# Tuning a nanobody against a SPOR domain-containing protein

The target is a SPOR domain-containing protein from Bacteroidota, or possibly one domain of it.

Target sequence: MRNLNRKKVYLTIILTVFISLIGFTQQKEGIVKIETSAEIDEIIAKKKQFNKSLKKVNGYKIQLFYGNEKNSHKIKEESEALFPDISTKIIFSSPQWKVQVGNYRTRLEADRDLVEIKKEYPGAIVIASEIDIDN

Starting nanobody, numbered sequentially along the chain: QVKLQESGGGLVQPGGSLRLSCASSVPVSSFNRIGWYRQAPGKQRELVAGIFRAGRTGYADSVKGRFTISRDDAKNTVFLQMNSLTTEDTAVYYCNAANTSLSSFAEYWGQGTQVTVSS

Backbone model:
């Protein structure tokens, strides 16, 4: 019975951590009302511009897990603790939720990281994927 | 069936130390991770420390340098050495373990042990 409450606590903690990492504070509705409509519009516009500045190309990622959403979030938290310098993303590809790490331009680069990742996740595999790069 | 049993909690003065133990009914080396969470009254449960399959450890920022996690595979036991305790460390401490494969995830929890740091 108490495991269901613990699962809700996990999800809340994960969401709070991610909001903090992107520079947002968790805000109550009243705090948002203090900002002017122009400031809110500017924040939305900057977020859209940031997302569009990311360049995507063909490459490789390392898949750690596929399954349900709840377990994907737990594995994302785990992977971020283990490999803080490697990006982790959750991808929904109906009906499955996938946990993938890294952005590799070449198979060789992915295979190098896979050596260390397989020590923790023996079932991890390299997949062909569209990746994000910074210019 | 995996069972985790915590021990070593209790009452301790600020600046004191405690050592928590988590005994496992299966080899602790069989887990992808095993470690400790804590929950203070009125707060959300938070990760404290973990030890992973290949021996890498991780710590919450609030406990780094004061807490040390270790694993004794022969005794199927994980330990949390807690030094320089403050009242902010008062919580129920839970042992937690997980197994992860490409297509499956299983998670296990102990019953918890109370740690109280008080004058």
């Amino acid at each position: 019975m108490r495991n269901l409450n613990r699962k809700k606590v996990y999800l809340t903690i994960i969401l709070t951590v991610f909001i903090s990492l992107i520079g947002f504070t968790q805000q109550k509705e009243g705090i948002v009302k203090i900002e002017t409509s122009a400031e809110i519009d500017e924040i939305i516009a900057k977020k859209k511009q940031f997302n569009k500045s990311l360049k995507k190309v063909n490459g490789y990622k390392i898949q750690l897990f596929y399954g349900n959403e709840k377990n994907s979030h737990k594995i994302k938290e785990e992977s971020e603790a283990l490999f803080p310098d490697i990006s982790t993303k959750i991808i929904f590809s109906s009906p499955q939720w996938k946990v993938q790490v890294g952005n590799y331009r070449t198979r060789l680069e992915a295979d190098r990281d896979l050596v260390e990742i397989k020590k923790e996740y023996p079932g991890a595999i390299v997949i062909a994927s569209e990746i994000d790069i910074d210019n | 069936q995996v069972k985790l049993q915590e021990s070593g909690g209790g009452l301790v003065q600020p600046g004191g130390s405690l050592r928590l133990s988590c005994a496992s009914s299966v080899p602790v080396s069989s887990f992808n991770r095993i470690g400790w969470y804590r929950q203070a009254p009125g707060k959300q449960r938070e990760l404290v420390a973990g030890i992973f399959r290949a021996g890498r450890t991780g710590y919450a920022d609030s406990v780094k340098g004061r807490f040390t996690i270790s694993r004794d595979d022969a005794k199927n036991t994980v330990f949390l050495q807690m030094n320089s305790l403050t009242t902010e460390d008062t919580a129920v401490y839970y042992c937690n373990a997980a197994n992860t494969s490409l297509s499956s995830f299983a998670e296990y929890w102990g019953q918890g042990t109370q740690v109280t740091v008080s004058s």

Every structure, contact and outcome described here was computed, not measured in the laboratory.

## 1. Isoleucine at position 100

Isoleucine in place of Thr100, in CDR3, was predicted to leave the binder's hold on the target tighter than in the starting design. Thr100 had rested against the target's Ile75, on a helix, and Tyr121, in a loop. Ile100 kept both neighbors, though the modelled pose shifted. A likely reason is that a larger, fully nonpolar side chain suits these neighbors better than threonine. Ile100 was carried forward into the working design.

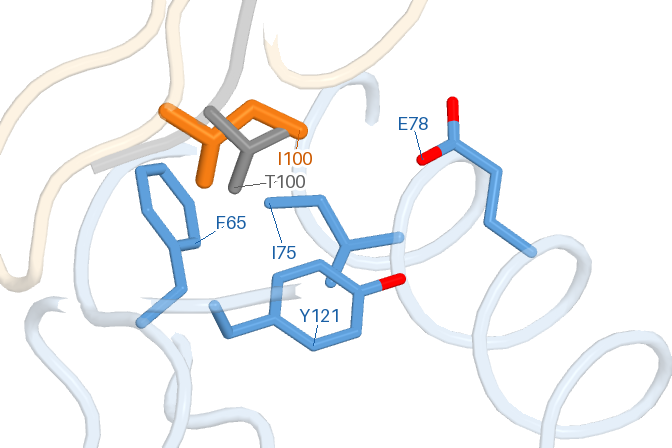
Isoleucine (orange) in place of the binder's Thr100 (gray), with target residues Phe65, Ile75, Glu78 and Tyr121 in blue. These views use one predicted model apiece and draw its polar contacts as dashes; some don't hold up in repeat predictions, and the text doesn't count them.

## 2. Positions 52, 104 and 107

This design combined tyrosine in place of Phe52, tryptophan in place of Ser104 and isoleucine in place of Glu107. Its predicted interface was likely far worse than that of the working design, which stayed unchanged. Phe52, in CDR2, had lain against the target's helical Glu78 and Leu82. In CDR3, Ser104 had only grazed Phe65, while Glu107 had formed a salt bridge with Lys74. The model could not place the new version reliably. Isoleucine has no charge to offer Lys74, which may have contributed, but the three substitutions were not separated.

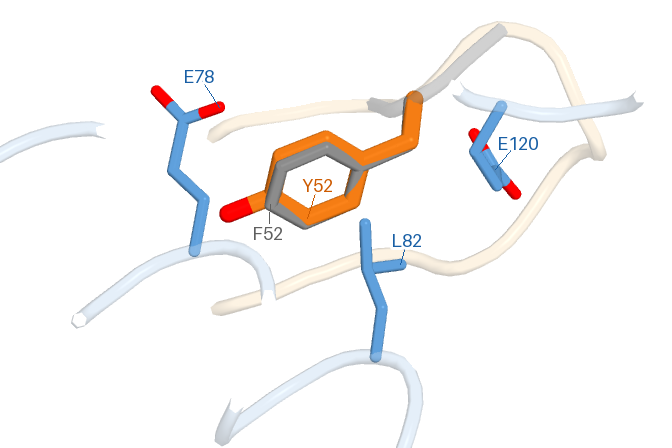
Tyrosine in place of the binder's Phe52, laid onto the earlier pose, near target residues Glu78, Leu82 and Glu120.

## 3. Positions 52, 56, 103 and 104

Here asparagine replaced Phe52, glutamate replaced Arg56, phenylalanine replaced Ser103 and threonine replaced Ser104. With these changes made, binding was predicted to be far poorer, and none was kept. Arg56, in CDR2, had used its side chain to hydrogen-bond to the backbone of the target's Leu82, and had also lain against that residue. Ser103 had touched Tyr66 on a strand. No dependable pose emerged for the variant. Reversing the charge at position 56, close to the target's acidic Glu78 and Glu120, is one plausible cause among four changes.

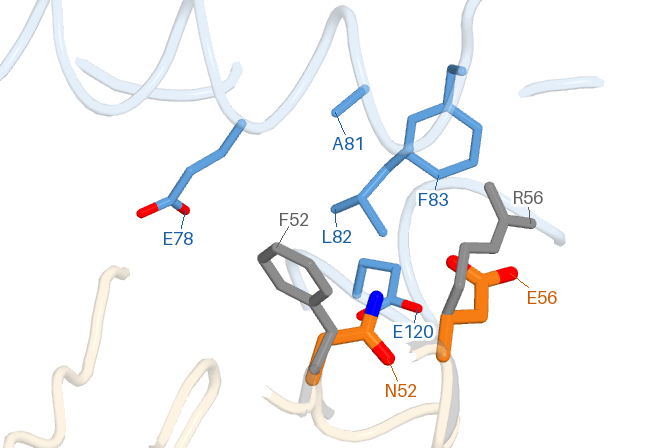
Glutamate in place of the binder's Arg56 and asparagine in place of Phe52, laid onto the earlier pose, near target residues Glu78, Ala81, Leu82, Phe83 and Glu120.

## 4. Tyrosine at position 105

The takeaway for tyrosine in place of Phe105, in CDR3: predicted binding deteriorated, and the working design kept its phenylalanine. Phe105 had sat against the target's Phe65, Asn71, Lys74 and Ile75, and Tyr105 touched the same four residues. The listed contacts therefore do not explain the loss. One possibility is that the added hydroxyl found no hydrogen-bonding partner in this pose to repay its polarity.

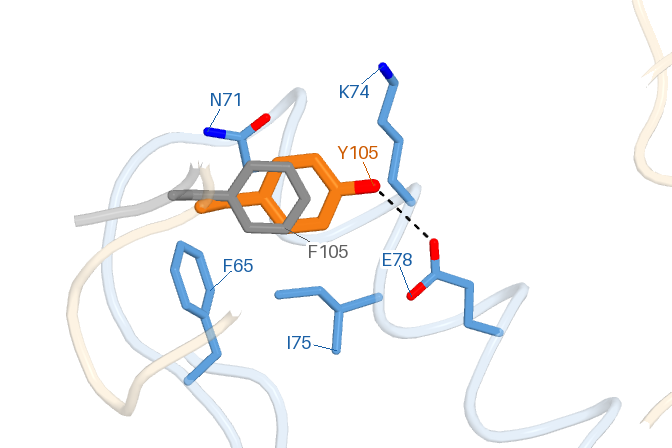
Tyrosine in place of the binder's Phe105, with the old binder laid onto the new pose, near target residues Phe65, Asn71, Lys74, Ile75 and Glu78.

## 5. Positions 56, 100, 103 and 107

Leucine in place of Arg56, valine in place of Ile100, proline in place of Ser103 and serine in place of Glu107 were together predicted to leave the hold on the target much looser than in the working design, which was retained. At stake were Arg56's hydrogen bond to the backbone of Leu82, Ile100's contacts with Ile75 and Tyr121, Ser103's contact with Tyr66 and Glu107's salt bridge with Lys74. The variant had no trustworthy modelled pose. Two charged side chains were lost at once, a plausible but unisolated cause.

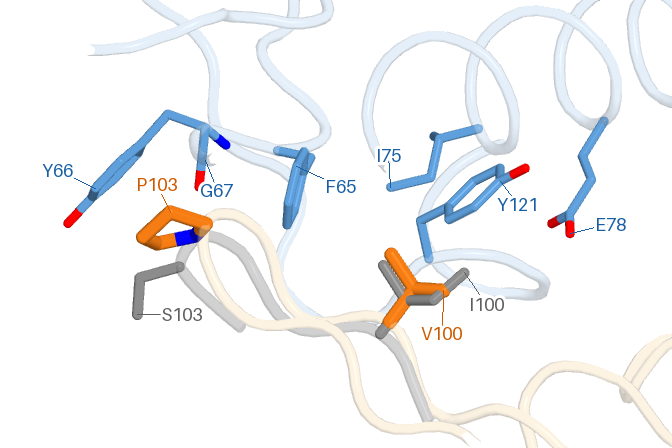
Valine in place of the binder's Ile100 and proline in place of Ser103, laid onto the earlier pose, near target residues Phe65, Tyr66, Gly67, Ile75, Glu78 and Tyr121.

## 6. Leucine at position 53

For leucine in place of Arg53, in CDR2, the predicted interface was likely about equal to that of the working design, which kept its arginine for now. Arg53 had made a backbone hydrogen bond to the target's Glu120 and lain against Glu120 and Pro122. Leu53 did all of this too, and neighboring Ala54 gained contact with Lys119. Because the hydrogen bond belongs to the binder's backbone, the side chain could probably change without disturbing it.

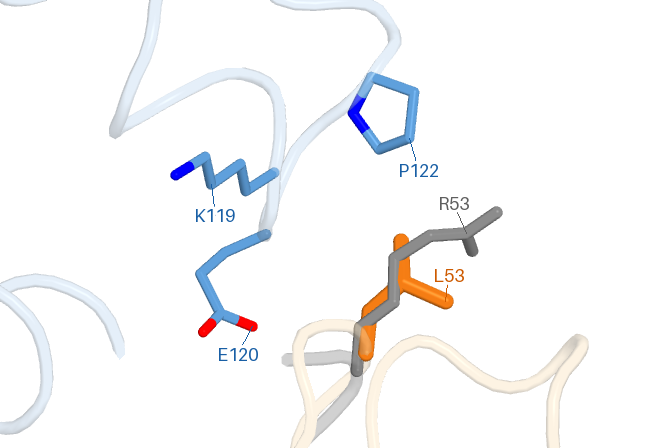
Leucine in place of the binder's Arg53, near target residues Lys119, Glu120 and Pro122.

## 7. Positions 52, 102 and 105

Methionine replaced Phe52, phenylalanine replaced Leu102 and valine replaced Phe105. With all three made, binding was predicted to be far poorer, so the working design stood. Leu102, in CDR3, had rested against the target's Gln63, Tyr66 and Ile125, and its backbone had paired with that of Tyr66 through a hydrogen bond. The new version could not be positioned with confidence. Two aromatic rings were removed and one was added elsewhere, which may have upset the fit, but the design cannot say which change mattered.

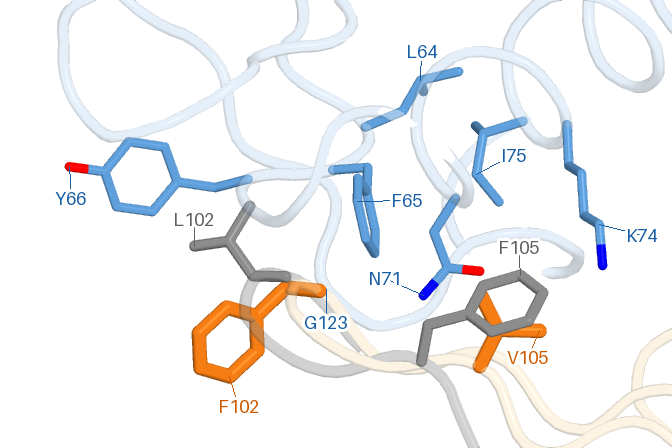
Phenylalanine in place of the binder's Leu102 and valine in place of Phe105, near target residues Leu64, Phe65, Tyr66, Asn71, Lys74, Ile75 and Gly123.

## 8. Positions 52, 53, 101 and 107

The takeaway for isoleucine in place of Phe52, phenylalanine in place of Arg53, alanine in place of Ser101 and valine in place of Glu107: predicted binding deteriorated severely, and nothing was carried forward. Ser101, in CDR3, had made only slight contact with the target's Leu64 and Phe65. Glu107 had more to lose, since valine cannot form a salt bridge with Lys74. That may be part of the explanation, though the model offered no reliable pose and the substitutions came as a group.

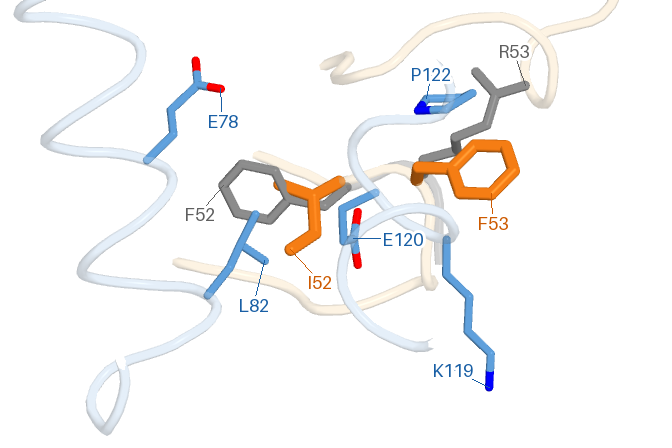
Phenylalanine in place of the binder's Arg53 and isoleucine in place of Phe52, laid onto the earlier pose, near target residues Glu78, Leu82, Lys119, Glu120 and Pro122.

## 9. Positions 100, 101, 102 and 107

Valine in place of Ile100, glutamate in place of Ser101, glycine in place of Leu102 and valine in place of Glu107 were predicted to leave the hold on the target far looser than before. The working design did not change. Glycine has no side chain to fill the place where Leu102 had met Gln63, Tyr66 and Ile125, a likely contributor to the loss. The confidence of the modelled pose was also gone, and the four effects cannot be told apart.

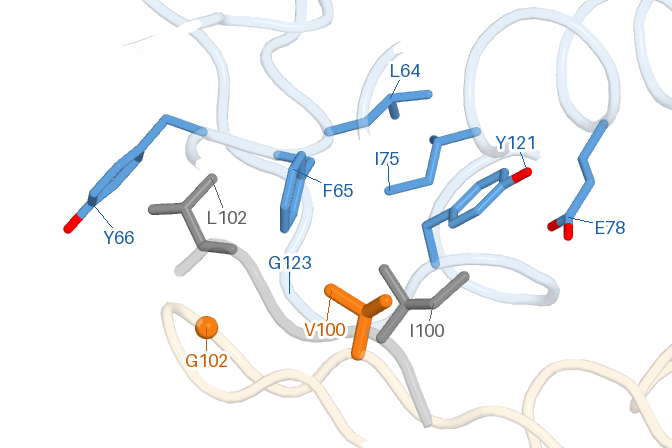
Glycine in place of the binder's Leu102 and valine in place of Ile100, laid onto the earlier pose, near target residues Leu64, Phe65, Tyr66, Ile75, Glu78, Tyr121 and Gly123.

## 10. Phenylalanine at position 102

For phenylalanine alone in place of Leu102, the predicted interface was likely far worse than that of the working design, which kept its leucine. This time a single substitution was enough to remove any confident placement. Both side chains are nonpolar, so greasiness alone was evidently not sufficient. The larger aromatic ring may simply have been too bulky beside the target's Gln63, Tyr66 and Ile125.

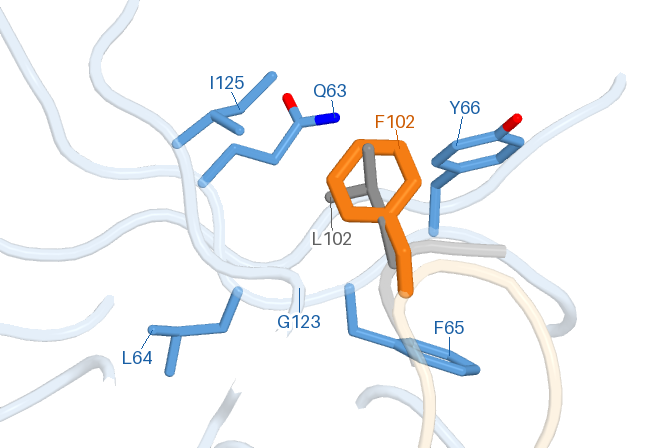
Phenylalanine in place of the binder's Leu102, near target residues Gln63, Leu64, Phe65, Tyr66, Gly123 and Ile125.

## 11. Asparagine at position 54

With asparagine in place of Ala54, in CDR2, binding was predicted to be far poorer, and alanine stayed. Ala54 had made a backbone hydrogen bond to the target's Glu120. Asn54 lost it, keeping only faint contact with Leu82 and Glu120, and neighboring Arg53 lost its contact with Glu120 as well. The bigger, polar side chain probably did not fit where the small alanine had.

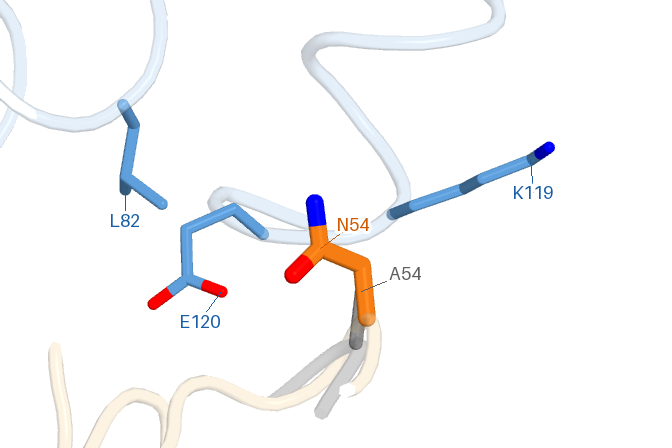
Asparagine in place of the binder's Ala54, near target residues Leu82, Lys119 and Glu120.

## 12. Positions 33, 53, 99 and 105

The takeaway for lysine in place of Arg33, leucine in place of Arg53, leucine in place of Asn99 and tyrosine in place of Phe105: predicted binding improved, and all four were carried forward. Lys33, in CDR1, preserved the salt bridge with the target's Glu78, and Leu53 preserved its backbone hydrogen bond to Glu120. Position 99 had no steady target contact before or after. Tyr105 now also hydrogen-bonded to Glu78, as did Tyr37, while Leu47 reached Glu77. In exchange, Asn32 and Arg56 lost hydrogen bonds to the target's backbone, and Ile100 lost Ile75. Tyrosine's hydroxyl had found a partner in this shifted pose, which may have helped, but the gain belongs to the group.

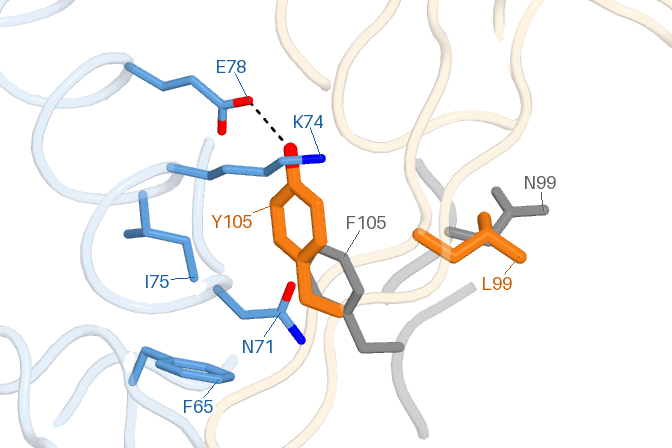
Tyrosine in place of the binder's Phe105 and leucine in place of Asn99, with the old binder laid onto the new pose, near target residues Phe65, Asn71, Lys74, Ile75 and Glu78.

## 13. Positions 54, 56, 102 and 105

Leucine in place of Ala54, tyrosine in place of Arg56, lysine in place of Leu102 and asparagine in place of Tyr105 were predicted to leave the hold on the target far looser than in the working design, which was kept. Arg56 had by now formed a salt bridge with the target's Glu116, which tyrosine could not replace. Leu102 had still been resting against Gln63, Tyr66 and Ile125, and touched Gly123 too. A charged lysine there is a likely misfit, but no dependable pose was available to separate the effects.

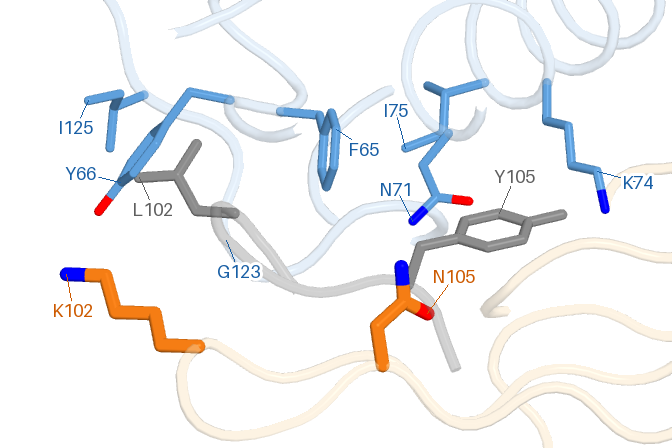
Lysine in place of the binder's Leu102 and asparagine in place of Tyr105, laid onto the earlier pose, near target residues Phe65, Tyr66, Asn71, Lys74, Ile75, Gly123 and Ile125.

## 14. Proline at position 105

For proline in place of Tyr105, the predicted interface was likely far worse than that of the working design, which kept its tyrosine. Tyr105 had contacted the target's Phe65, Asn71, Lys74, Ile75 and Glu78, with a hydrogen bond to the last. Proline has neither an aromatic ring nor a hydroxyl, which probably accounts for much of the loss. The model could no longer settle the binder confidently.

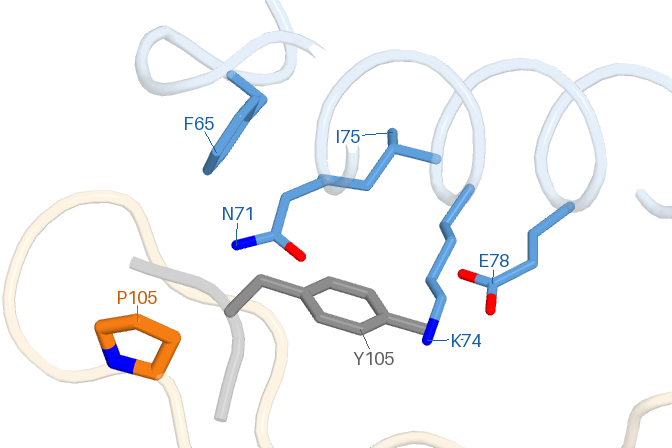
Proline in place of the binder's Tyr105, laid onto the earlier pose, near target residues Phe65, Asn71, Lys74, Ile75 and Glu78.

## 15. Positions 52, 59, 104 and 105

Leucine replaced Phe52, lysine replaced Tyr59, threonine replaced Ser104 and asparagine replaced Tyr105. With these made, binding was predicted to be far poorer, and the working design stood. Phe52 had been touching the target's Glu78, Leu82, Glu120 and Tyr121, while Tyr59, in CDR2, had only brushed Ala81. Two aromatic side chains with substantial contacts, at positions 52 and 105, were lost together, a plausible cause. No trustworthy pose remained to test that reading.

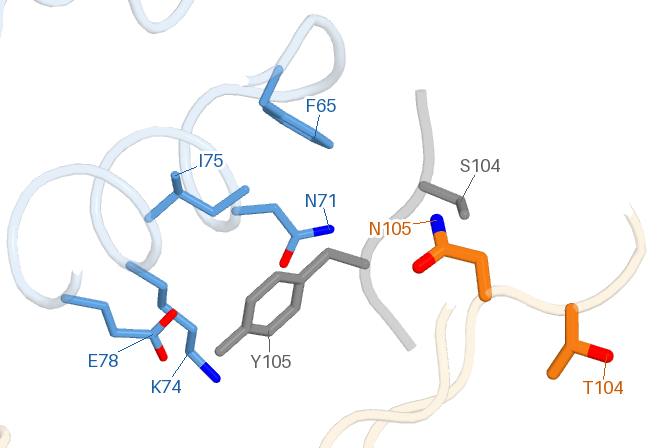
Asparagine in place of the binder's Tyr105 and threonine in place of Ser104, laid onto the earlier pose, near target residues Phe65, Asn71, Lys74, Ile75 and Glu78.

## 16. Positions 52, 98 and 101

The takeaway for histidine in place of Phe52, isoleucine in place of Ala98 and threonine in place of Ser101: predicted binding improved, and all three were carried forward. His52 gained a hydrogen bond to the target's Glu78 and kept its contact with Leu82, giving up Glu120 and Tyr121. Position 98 had no steady target contact either way, and Thr101 touched Leu64 and Phe65 as slightly as serine had. As the pose shifted, Asn32 and Arg56 regained side-chain hydrogen bonds to the target's backbone, at Glu120 and Ala81, while Tyr37 and Leu47 lost theirs. A polar ring beside an acidic residue may have helped, though its effect was not isolated.

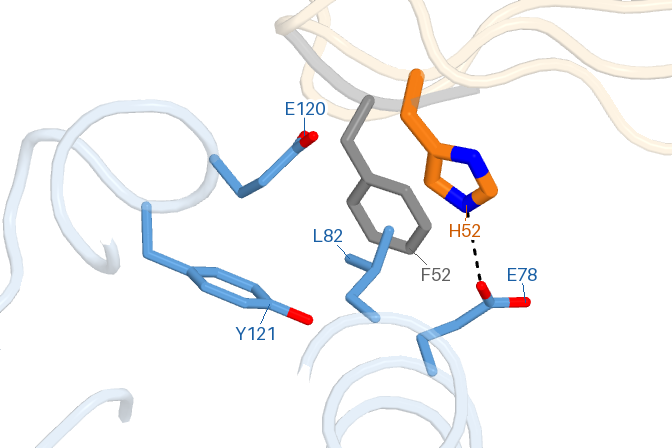
Histidine in place of the binder's Phe52, near target residues Glu78, Leu82, Glu120 and Tyr121.

## 17. Positions 53, 102, 103 and 104

Methionine in place of Leu53, tyrosine in place of Leu102, tyrosine in place of Ser103 and asparagine in place of Ser104 were predicted to leave the hold on the target far looser than in the working design, which remained as it was. Yet every listed contact at these positions survived, and Tyr102 even added a hydrogen bond to the target's Gln63. The contacts do not explain this result.

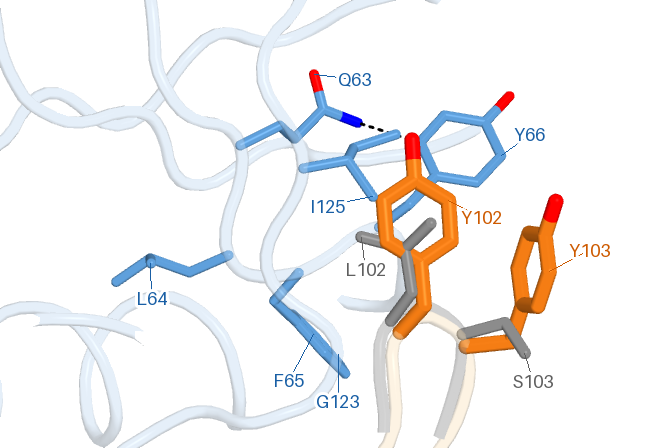
Tyrosine in place of the binder's Leu102 and tyrosine in place of Ser103, near target residues Gln63, Leu64, Phe65, Tyr66, Gly123 and Ile125.

## The final design

The overall best was the design that introduced His52, Ile98 and Thr101, on top of Lys33, Leu53, Leu99, Ile100 and Tyr105. It was predicted to bind far better than the starting nanobody.

Final sequence: QVKLQESGGGLVQPGGSLRLSCASSVPVSSFNKIGWYRQAPGKQRELVAGIHLAGRTGYADSVKGRFTISRDDAKNTVFLQMNSLTTEDTAVYYCNAILITLSSYAEYWGQGTQVTVSS

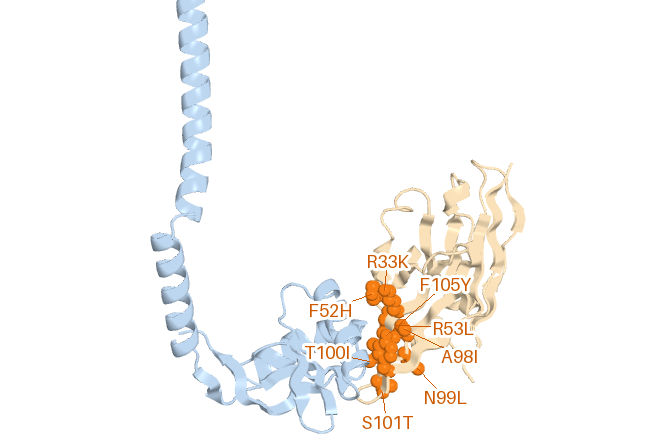
The whole final complex, with the target in pale blue, the binder in pale orange and the side chains that differ from the start as orange spheres.

## What this target wants from a binder

The predictions favor a leucine at binder position 102, against the target's Gln63, Tyr66 and Ile125. Phenylalanine failed there on its own, and glycine, lysine and tyrosine appeared only in groups that failed. Position 105 favors an aromatic side chain facing Phe65, Asn71, Lys74 and Ile75. Proline alone was strongly disfavored, while the choice between phenylalanine and tyrosine depended on the surrounding design.

Position 54 favors something small, since asparagine alone cost the backbone hydrogen bond to Glu120. Position 100 favors isoleucine over threonine beside Ile75. Position 53 is more forgiving: leucine matched arginine when tested alone.

Charge lessons are less certain. A positive residue at position 33 suits Glu78, and both arginine and lysine kept that salt bridge. Glu107 pairs with Lys74, and every group that removed it fared far worse, but it was never changed alone. The same caution applies to Arg56. At position 52, phenylalanine and histidine both featured in working designs, whereas tyrosine, asparagine, methionine, isoleucine and leucine appeared only in failed groups.

What the predictions advise against is bulk at positions 54 and 102, loss of the aromatic ring at 105, and trusting a preserved contact list as proof of a preserved interface.